Mutating a minibinder against a nucleotide kinase

This site on a nucleotide kinase mixes aromatic side chains with charges of both signs, mostly on helices. A binder has to cover the nonpolar surface without stranding the charged groups beside it. The target is paired here with a 75-residue helical minibinder.

Target sequence: MTDLVNHPQHYAEHYDHEVIELTQHLSFCLGNAVKYILRAPFKGTELLDLQKAEWYVRRMVDEFSADECRAQVIARRGNFSSILCSFRNALVTELVLACGRGDKTSLNAVLSDLRENINRRK

Starting binder: SSEIEDFRRLIAAVARRASPDDRDDLAELRRLFRRFVAVIERAEDSDDDDDDEVEDELPELSIRMWRIIFKLLSR

Computed backbone of the complex, before any changes:
């Protein structure tokens, strides 16, 4: 009875790495934003997931300075970039890299892209 | 979970640097951390991996803890 009548519960089947392998290097807020973006195409609640991602990114950008955003990426290992790239998601890649650089301009561009994606699906 | 251990280490570090003027901030930080741990442990006992209501509380607690940590580190 575990066939594919419904949407898959494990999005690891669509990615070469488990999402936790990436998000373990991120704060909980940034990690959840990433999770919702990566989950959105496969869960059947895509609009809601993108709205939650936008909410977490907006909260982080509004609440933290550039230096404080930098602290939300705690990567310590050389394979972090390889894992990040393995998800093949431009929005996630820019979100994580912009946050790790403390680049508020790029983070606001990510918010704009999220909002545009949300608006297209309403 | 590694997120709990990360916050535990951060809280210990800011507590070692704290002055008496930081007492209320430290108390609130510790209260938030206890709630954070309790929420994670409740979620780990749940059969529902997609409990978004539990997941939404954790980011809010994380933001609040980070704001206090950053405040204490900037002193």

All structures and outcomes are computed, with each predicted complex assessed at its interface, and none is measured. Mutations always refer to the binder. The starting design, which has no reliably predicted pose, serves as the first lead.

Trial 1 makes L58F+F70L in the third helix, where neither residue has assignable contacts. The variant scores below the start. Its placement also remains uncertain, so no contact explains the decline.

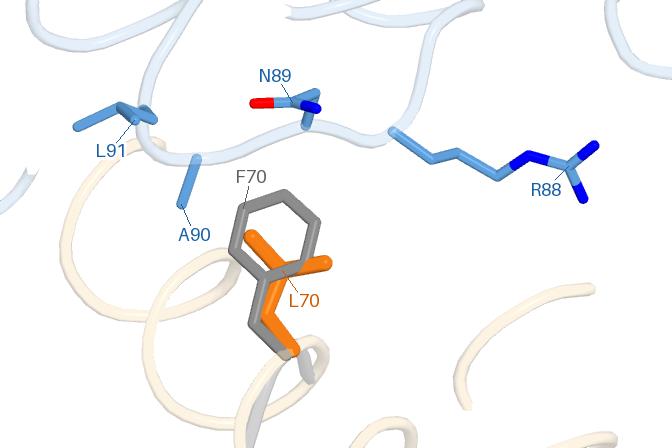
F70L near target Arg88, Asn89 and Leu91, with the old binder laid onto the new pose, the old side chain gray, the new one orange and the target's residues blue. Each close-up shows one of several predicted models, with close polar atoms joined by dashes; only those that persist from model to model count as bonds in the text.

Trial 2 introduces D6N at a first-helix position with no defined contacts. Predicted affinity rises sharply, and the variant becomes the current lead. A credible pose appears, with Asn6 against target Ile74. The neutral amide probably tolerates this nonpolar neighbor better than a carboxylate, which is costly to strip of water.

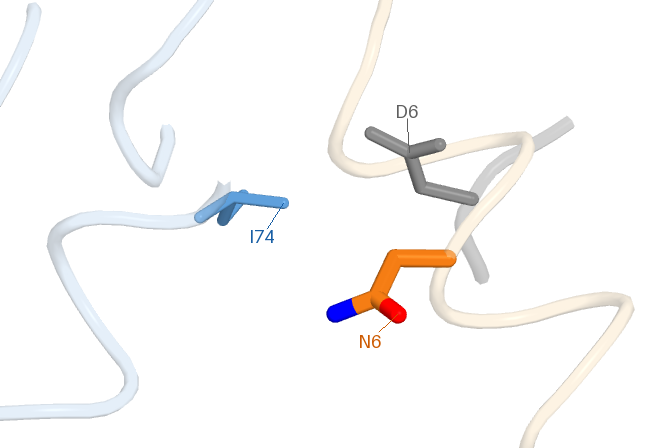
D6N beside target Ile74.

Trial 3, E55R+R67K, changes two third-helix residues that form salt bridges, Glu55 with target Lys35 and Arg67 with target Glu68. Predicted affinity is about level, and the lead stays. In a shifted pose, Arg55 hydrogen-bonds to target Asn32 but sits near the like-charged Lys35. New salt bridges from Lys67 to target Glu63 and from binder Asp50 to target Arg39 may compensate.

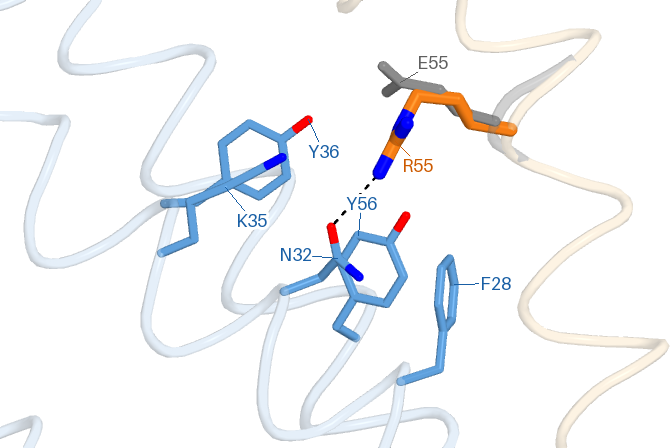
E55R with target Asn32 and Lys35, the old binder laid onto the new pose.

Trial 4, L10Q+E55R, replaces the first helix's Leu10, which has no consistent target contact, and Glu55, the partner of target Lys35. The variant scores far below the current lead. The binder moves, leaving Gln10 grazing target Ile74 and Arg55 against target Trp55, while binder Trp66 trades Ala71 for Ile74. Either the missing Lys35 bridge or the loss of a leucine that may support the fold could contribute.

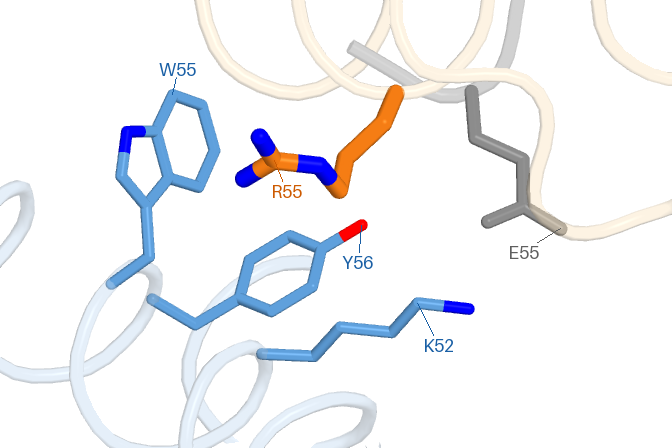
E55R with target Lys52, Trp55 and Tyr56, the old binder laid onto the new pose.

In trial 5, E55G+F70Y alters that same glutamate and Phe70, which rests on target Phe64, Glu68 and Ala71. This design is expected to be a much weaker binder. No dependable pose remains. Glycine removes a charge and loosens helices, and tyrosine adds a hydroxyl at a largely nonpolar contact, but their effects cannot be separated.

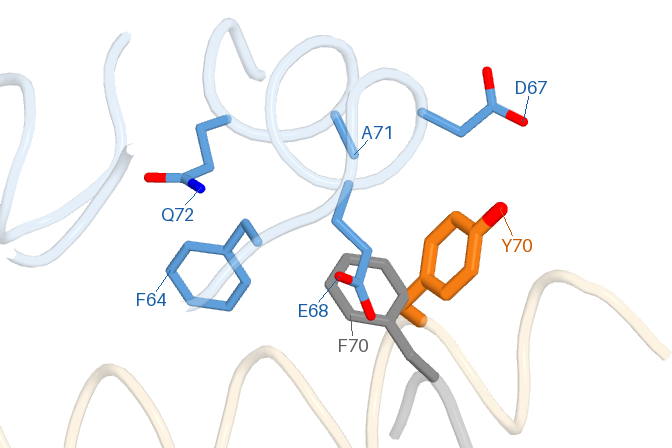
F70Y with target Phe64, Glu68 and Ala71.

Trial 6 is E3Q+F70R. Besides Phe70, it changes the first helix's Glu3, which lies against target Ser27 and Ile74 and hydrogen-bonds to the Phe28 backbone. Predicted affinity falls steeply. The complex becomes uncertain, perhaps because arginine cannot reproduce the aromatic packing or because glutamine accepts hydrogen bonds less strongly than glutamate.

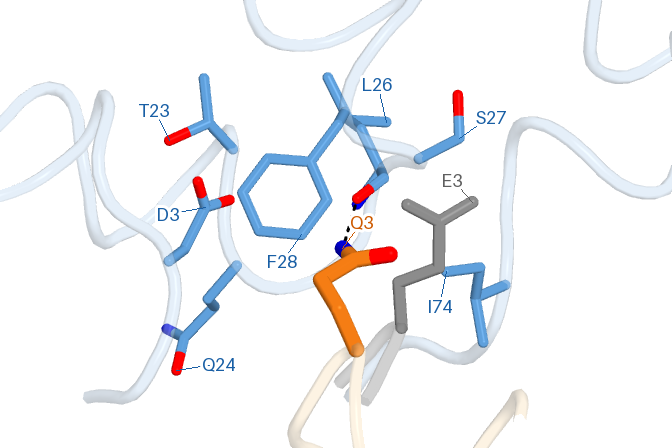
E3Q with target Ser27, Phe28 and Ile74.

Trial 7 tests S2V alone, at a first-helix serine hydrogen-bonded to the backbone of target Gln24. It scores below the current lead. The pose shifts, Val2 contacts target Ile20 and Gln24, and binder Asp49 pairs with target Lys43. These gains apparently do not repay the lost hydrogen bond.

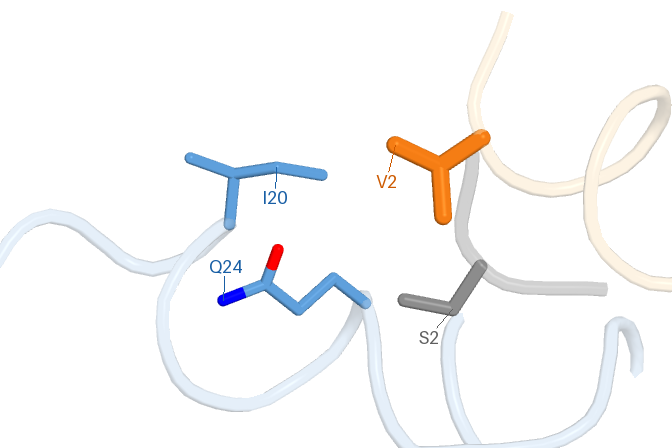
S2V with target Ile20 and Gln24, the old binder laid onto the new pose.

Trial 8, E3Y+S62M, revisits Glu3 and its bond to the target backbone, and changes the third helix's Ser62, which brushes target Ser27, Phe28 and Cys29. A much weaker binder is predicted. The variant has no clear placement, possibly because one or both larger side chains crowd this stretch of the target.

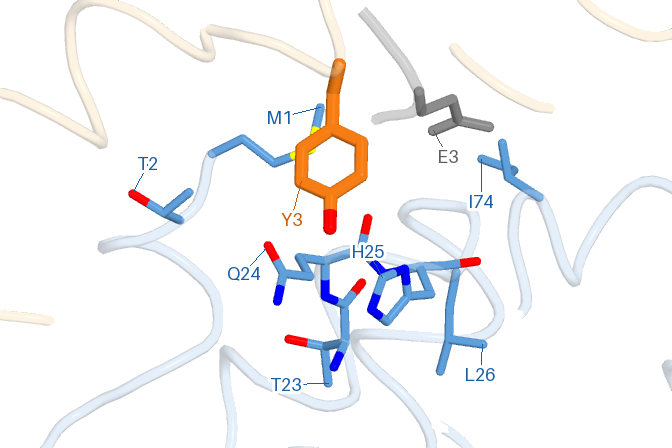
E3Y near target Gln24, Leu26 and Ile74, the variant laid onto the earlier design's pose.

Trial 9 makes S1L+F36I. The terminal Ser1 lightly touches target Met1, Thr2 and Gln24, and Phe36 in the second helix meets target Phe28. The pair scores far below the current lead. In an altered pose, Leu1 skims Gln24 and Ile36 still reaches Phe28. Losing ring-to-ring packing may matter, although the contacts hardly explain so large a drop.

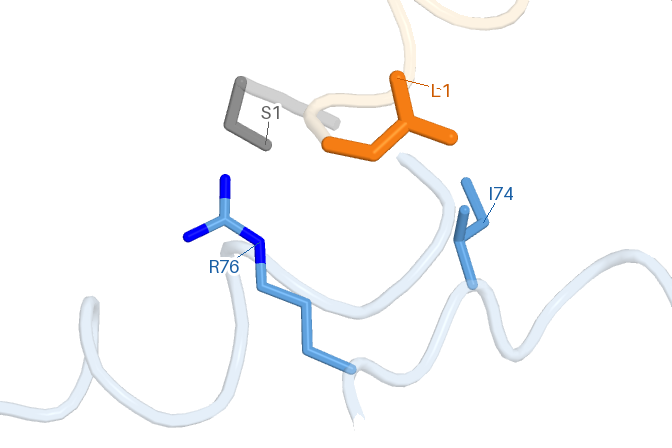
S1L near target Ile74 and Arg76, the old binder laid onto the new pose.

Trial 10, S2N+F36H, replaces the serine bonded to target Gln24 and the phenylalanine on target Phe28. Predicted affinity drops a long way. No pose can be trusted. The more polar histidine may suit Phe28 poorly, or asparagine may miss the backbone bond.

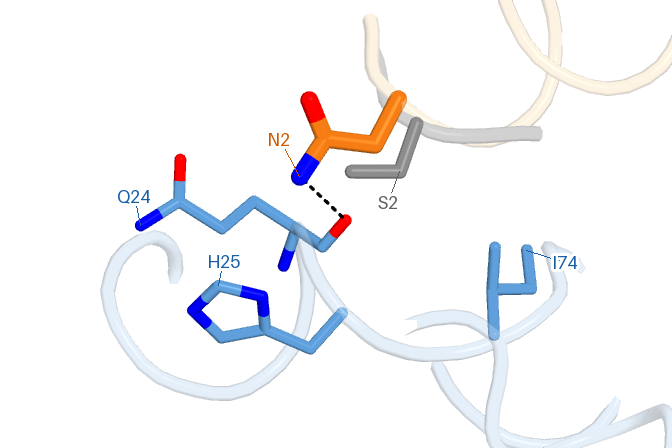
S2N with target Gln24, His25 and Ile74.

Trial 11 applies E55W to the salt-bridge partner of target Lys35. The result is expected to bind much more weakly. The binder repositions with its new tryptophan on target Phe28, suggesting that aromatic contact here is a poor exchange for the ion pair.

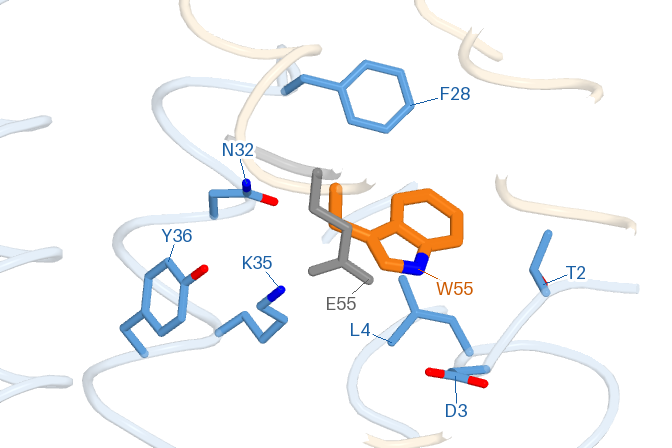
E55W with target Phe28, Asn32 and Lys35.

Trial 12, S2V+P59S, changes Ser2, bonded to target Gln24, and the third helix's Pro59, which contacts target Phe28, Cys29, Asn32 and Tyr56. The variant scores above the current lead and replaces it. The pose shifts, with Val2 on target Ile20 and Gln24, and Ser59 against target Trp55 and hydrogen-bonded to target Arg59. Binder Asp50, in a loop, gains bonds to Tyr36, Arg39 and Lys52. Since S2V alone scores lower, P59S is the likely source of the gain, perhaps because removing proline lets the helix settle differently.

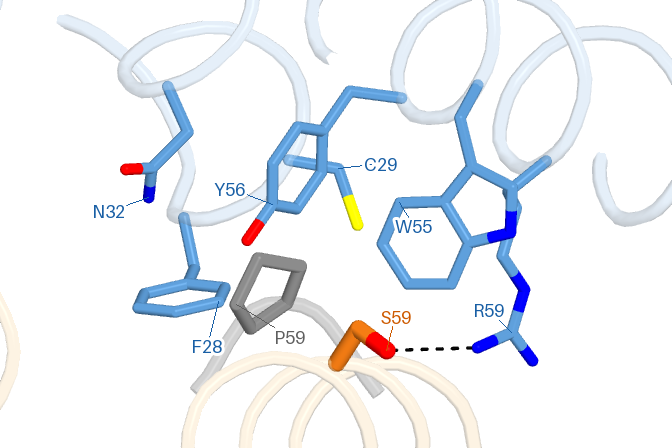
P59S with target Phe28, Trp55, Tyr56 and Arg59.

Trial 13 makes R9K+S59T. Arg9 in the first helix has no regular target partner, while Ser59 engages target Trp55 and Arg59. Predicted affinity rises, and both mutations carry forward. Lys9 also lacks a partner, and Thr59 packs against Trp55 and Arg59 without the hydrogen bond. Binder Val2 leaves Ile20 and Trp66 leaves Ser27. Threonine's extra methyl may improve the fit, though this mutation is not isolated.

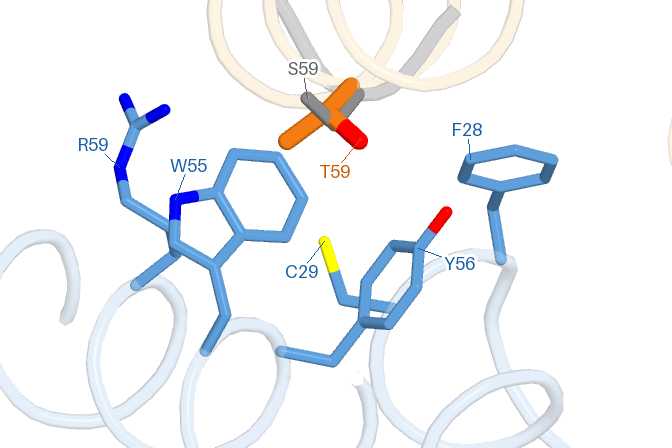
S59T with target Trp55, Tyr56 and Arg59.

Trial 14, L10Q+T59S, changes Leu10, still without a lasting target contact, and the threonine on target Trp55 and Arg59. It scores far below the current lead. Gln10 finds no partner, and Ser59 touches target Phe28 and Trp55. Binder Ser62 loses Phe28 and Trp66 loses Ala71, while Glu55 gains Lys35 and Ile63 gains Cys29. The missing methyl or a less stable fold could be responsible.

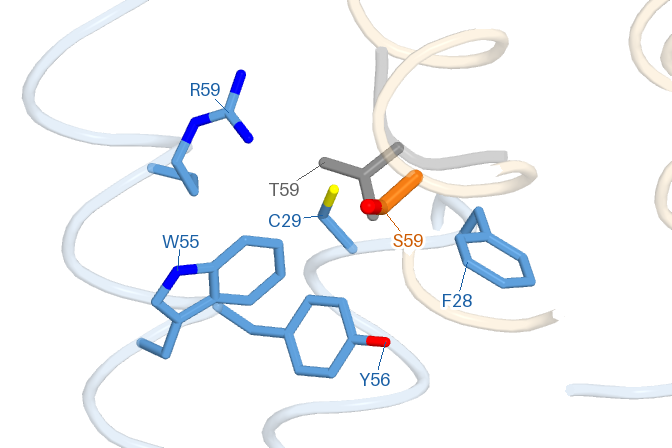
T59S with target Phe28, Trp55 and Arg59.

Trial 15 tests E55R alone. Binder Glu55 now packs against and hydrogen-bonds to target Tyr36 and Tyr56, and pairs with target Lys52. Predicted affinity falls heavily. Arg55 merely rests on target Trp55 and Tyr56, binder Asp50 loses Arg39 and Lys52, and Asp52 also loses Lys52. Reversing the charge seems to undo a whole polar network, despite some added packing elsewhere.

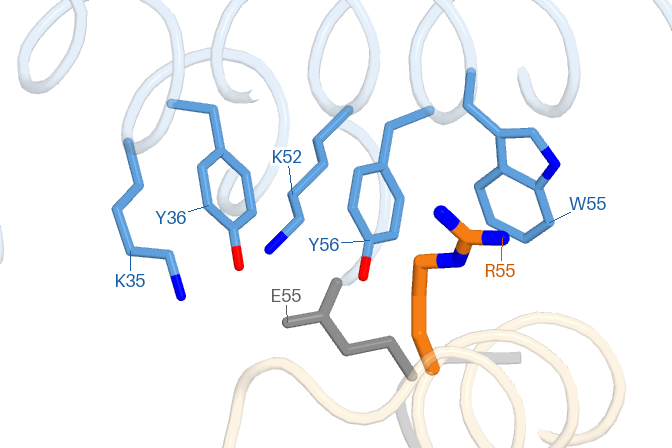
E55R with target Tyr36, Lys52, Trp55 and Tyr56.

Trial 16, E55R+T59S, replaces that glutamate together with the threonine on target Trp55 and Arg59. The design is expected to be a far weaker binder. Arg55 lies on target Phe28 close to Lys35, where repulsion is likely, and Ser59 moves to Cys29 and Tyr56. Binder Asn6 loses Ile74, and Asp50 loses its hydrogen bonds to Tyr36 and Lys52.

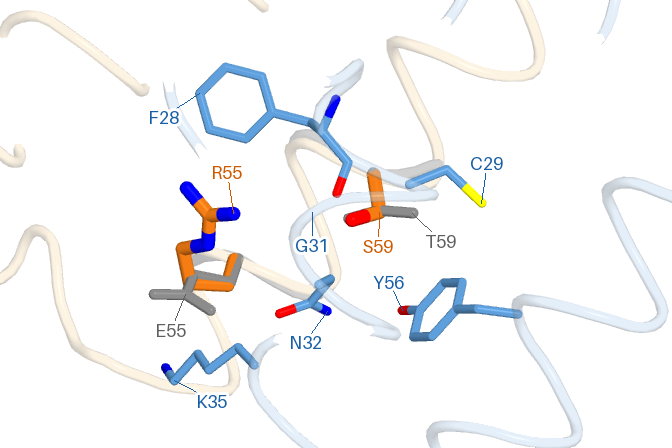
E55R+T59S with target Phe28, Cys29, Lys35 and Tyr56, the old binder laid onto the new pose.

Trial 17 makes L10Q+E55R, at the unengaged Leu10 and the glutamate linking target Tyr36, Tyr56 and Lys52. The variant scores below the current lead. Arg55 sits on target Trp55 and Tyr56, and binder Asp50 and Asp52 lose the same bonds as in trial 15, the probable cause. Gln10 grazes Ile74, which hardly explains why the decline is milder than with E55R alone.

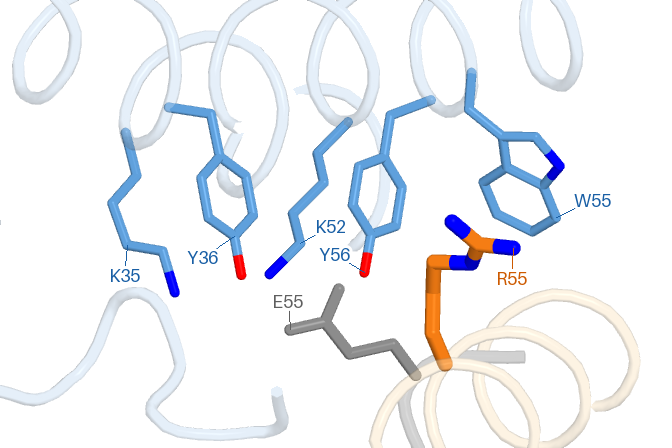
E55R with target Lys35, Tyr36, Lys52 and Tyr56.

The best design is that of trial 13, carrying S2V+D6N+R9K+P59T. It scores far above the start and has a confidently predicted interface.

Final binder: SVEIENFRKLIAAVARRASPDDRDDLAELRRLFRRFVAVIERAEDSDDDDDDEVEDELTELSIRMWRIIFKLLSR

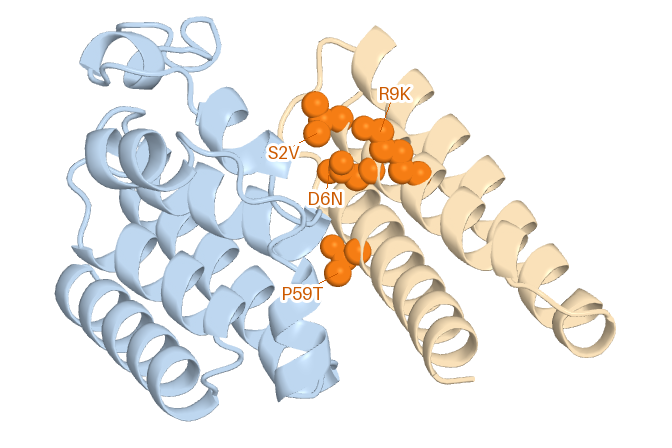
The final complex, with the target pale blue, the binder pale orange and side chains that differ from the start as orange spheres.

The predictions favor acidic binder residues facing the target's basic patch: Asp50 for Lys35, Arg39 and Lys43, and Asp52 and Glu55 for Lys52, with Glu55 also bonding to Tyr36 and Tyr56. Further along, binder Glu60 pairs with target Arg59, and Arg67 with target Glu63. Binder Leu58 and Ser62 cover target Phe28, while the nonpolar Ile63, Trp66 and Phe70 gather around target Phe64 and Ala71. Many of these positions are never varied, so their roles rest on the modelled structure.

Position 6 favors a neutral amide over aspartate, lying beside target Ile74 and bonding to the Gln24 backbone. Position 59 appears to prefer a small side chain such as threonine over proline, against target Trp55 and Arg59. Replacing Glu55 is best avoided, as it never improves the prediction and arginine breaks even only alongside R67K in the earlier pose. Changes at Glu3, Phe36 and Phe70 also fare poorly, although each is tested only in combination.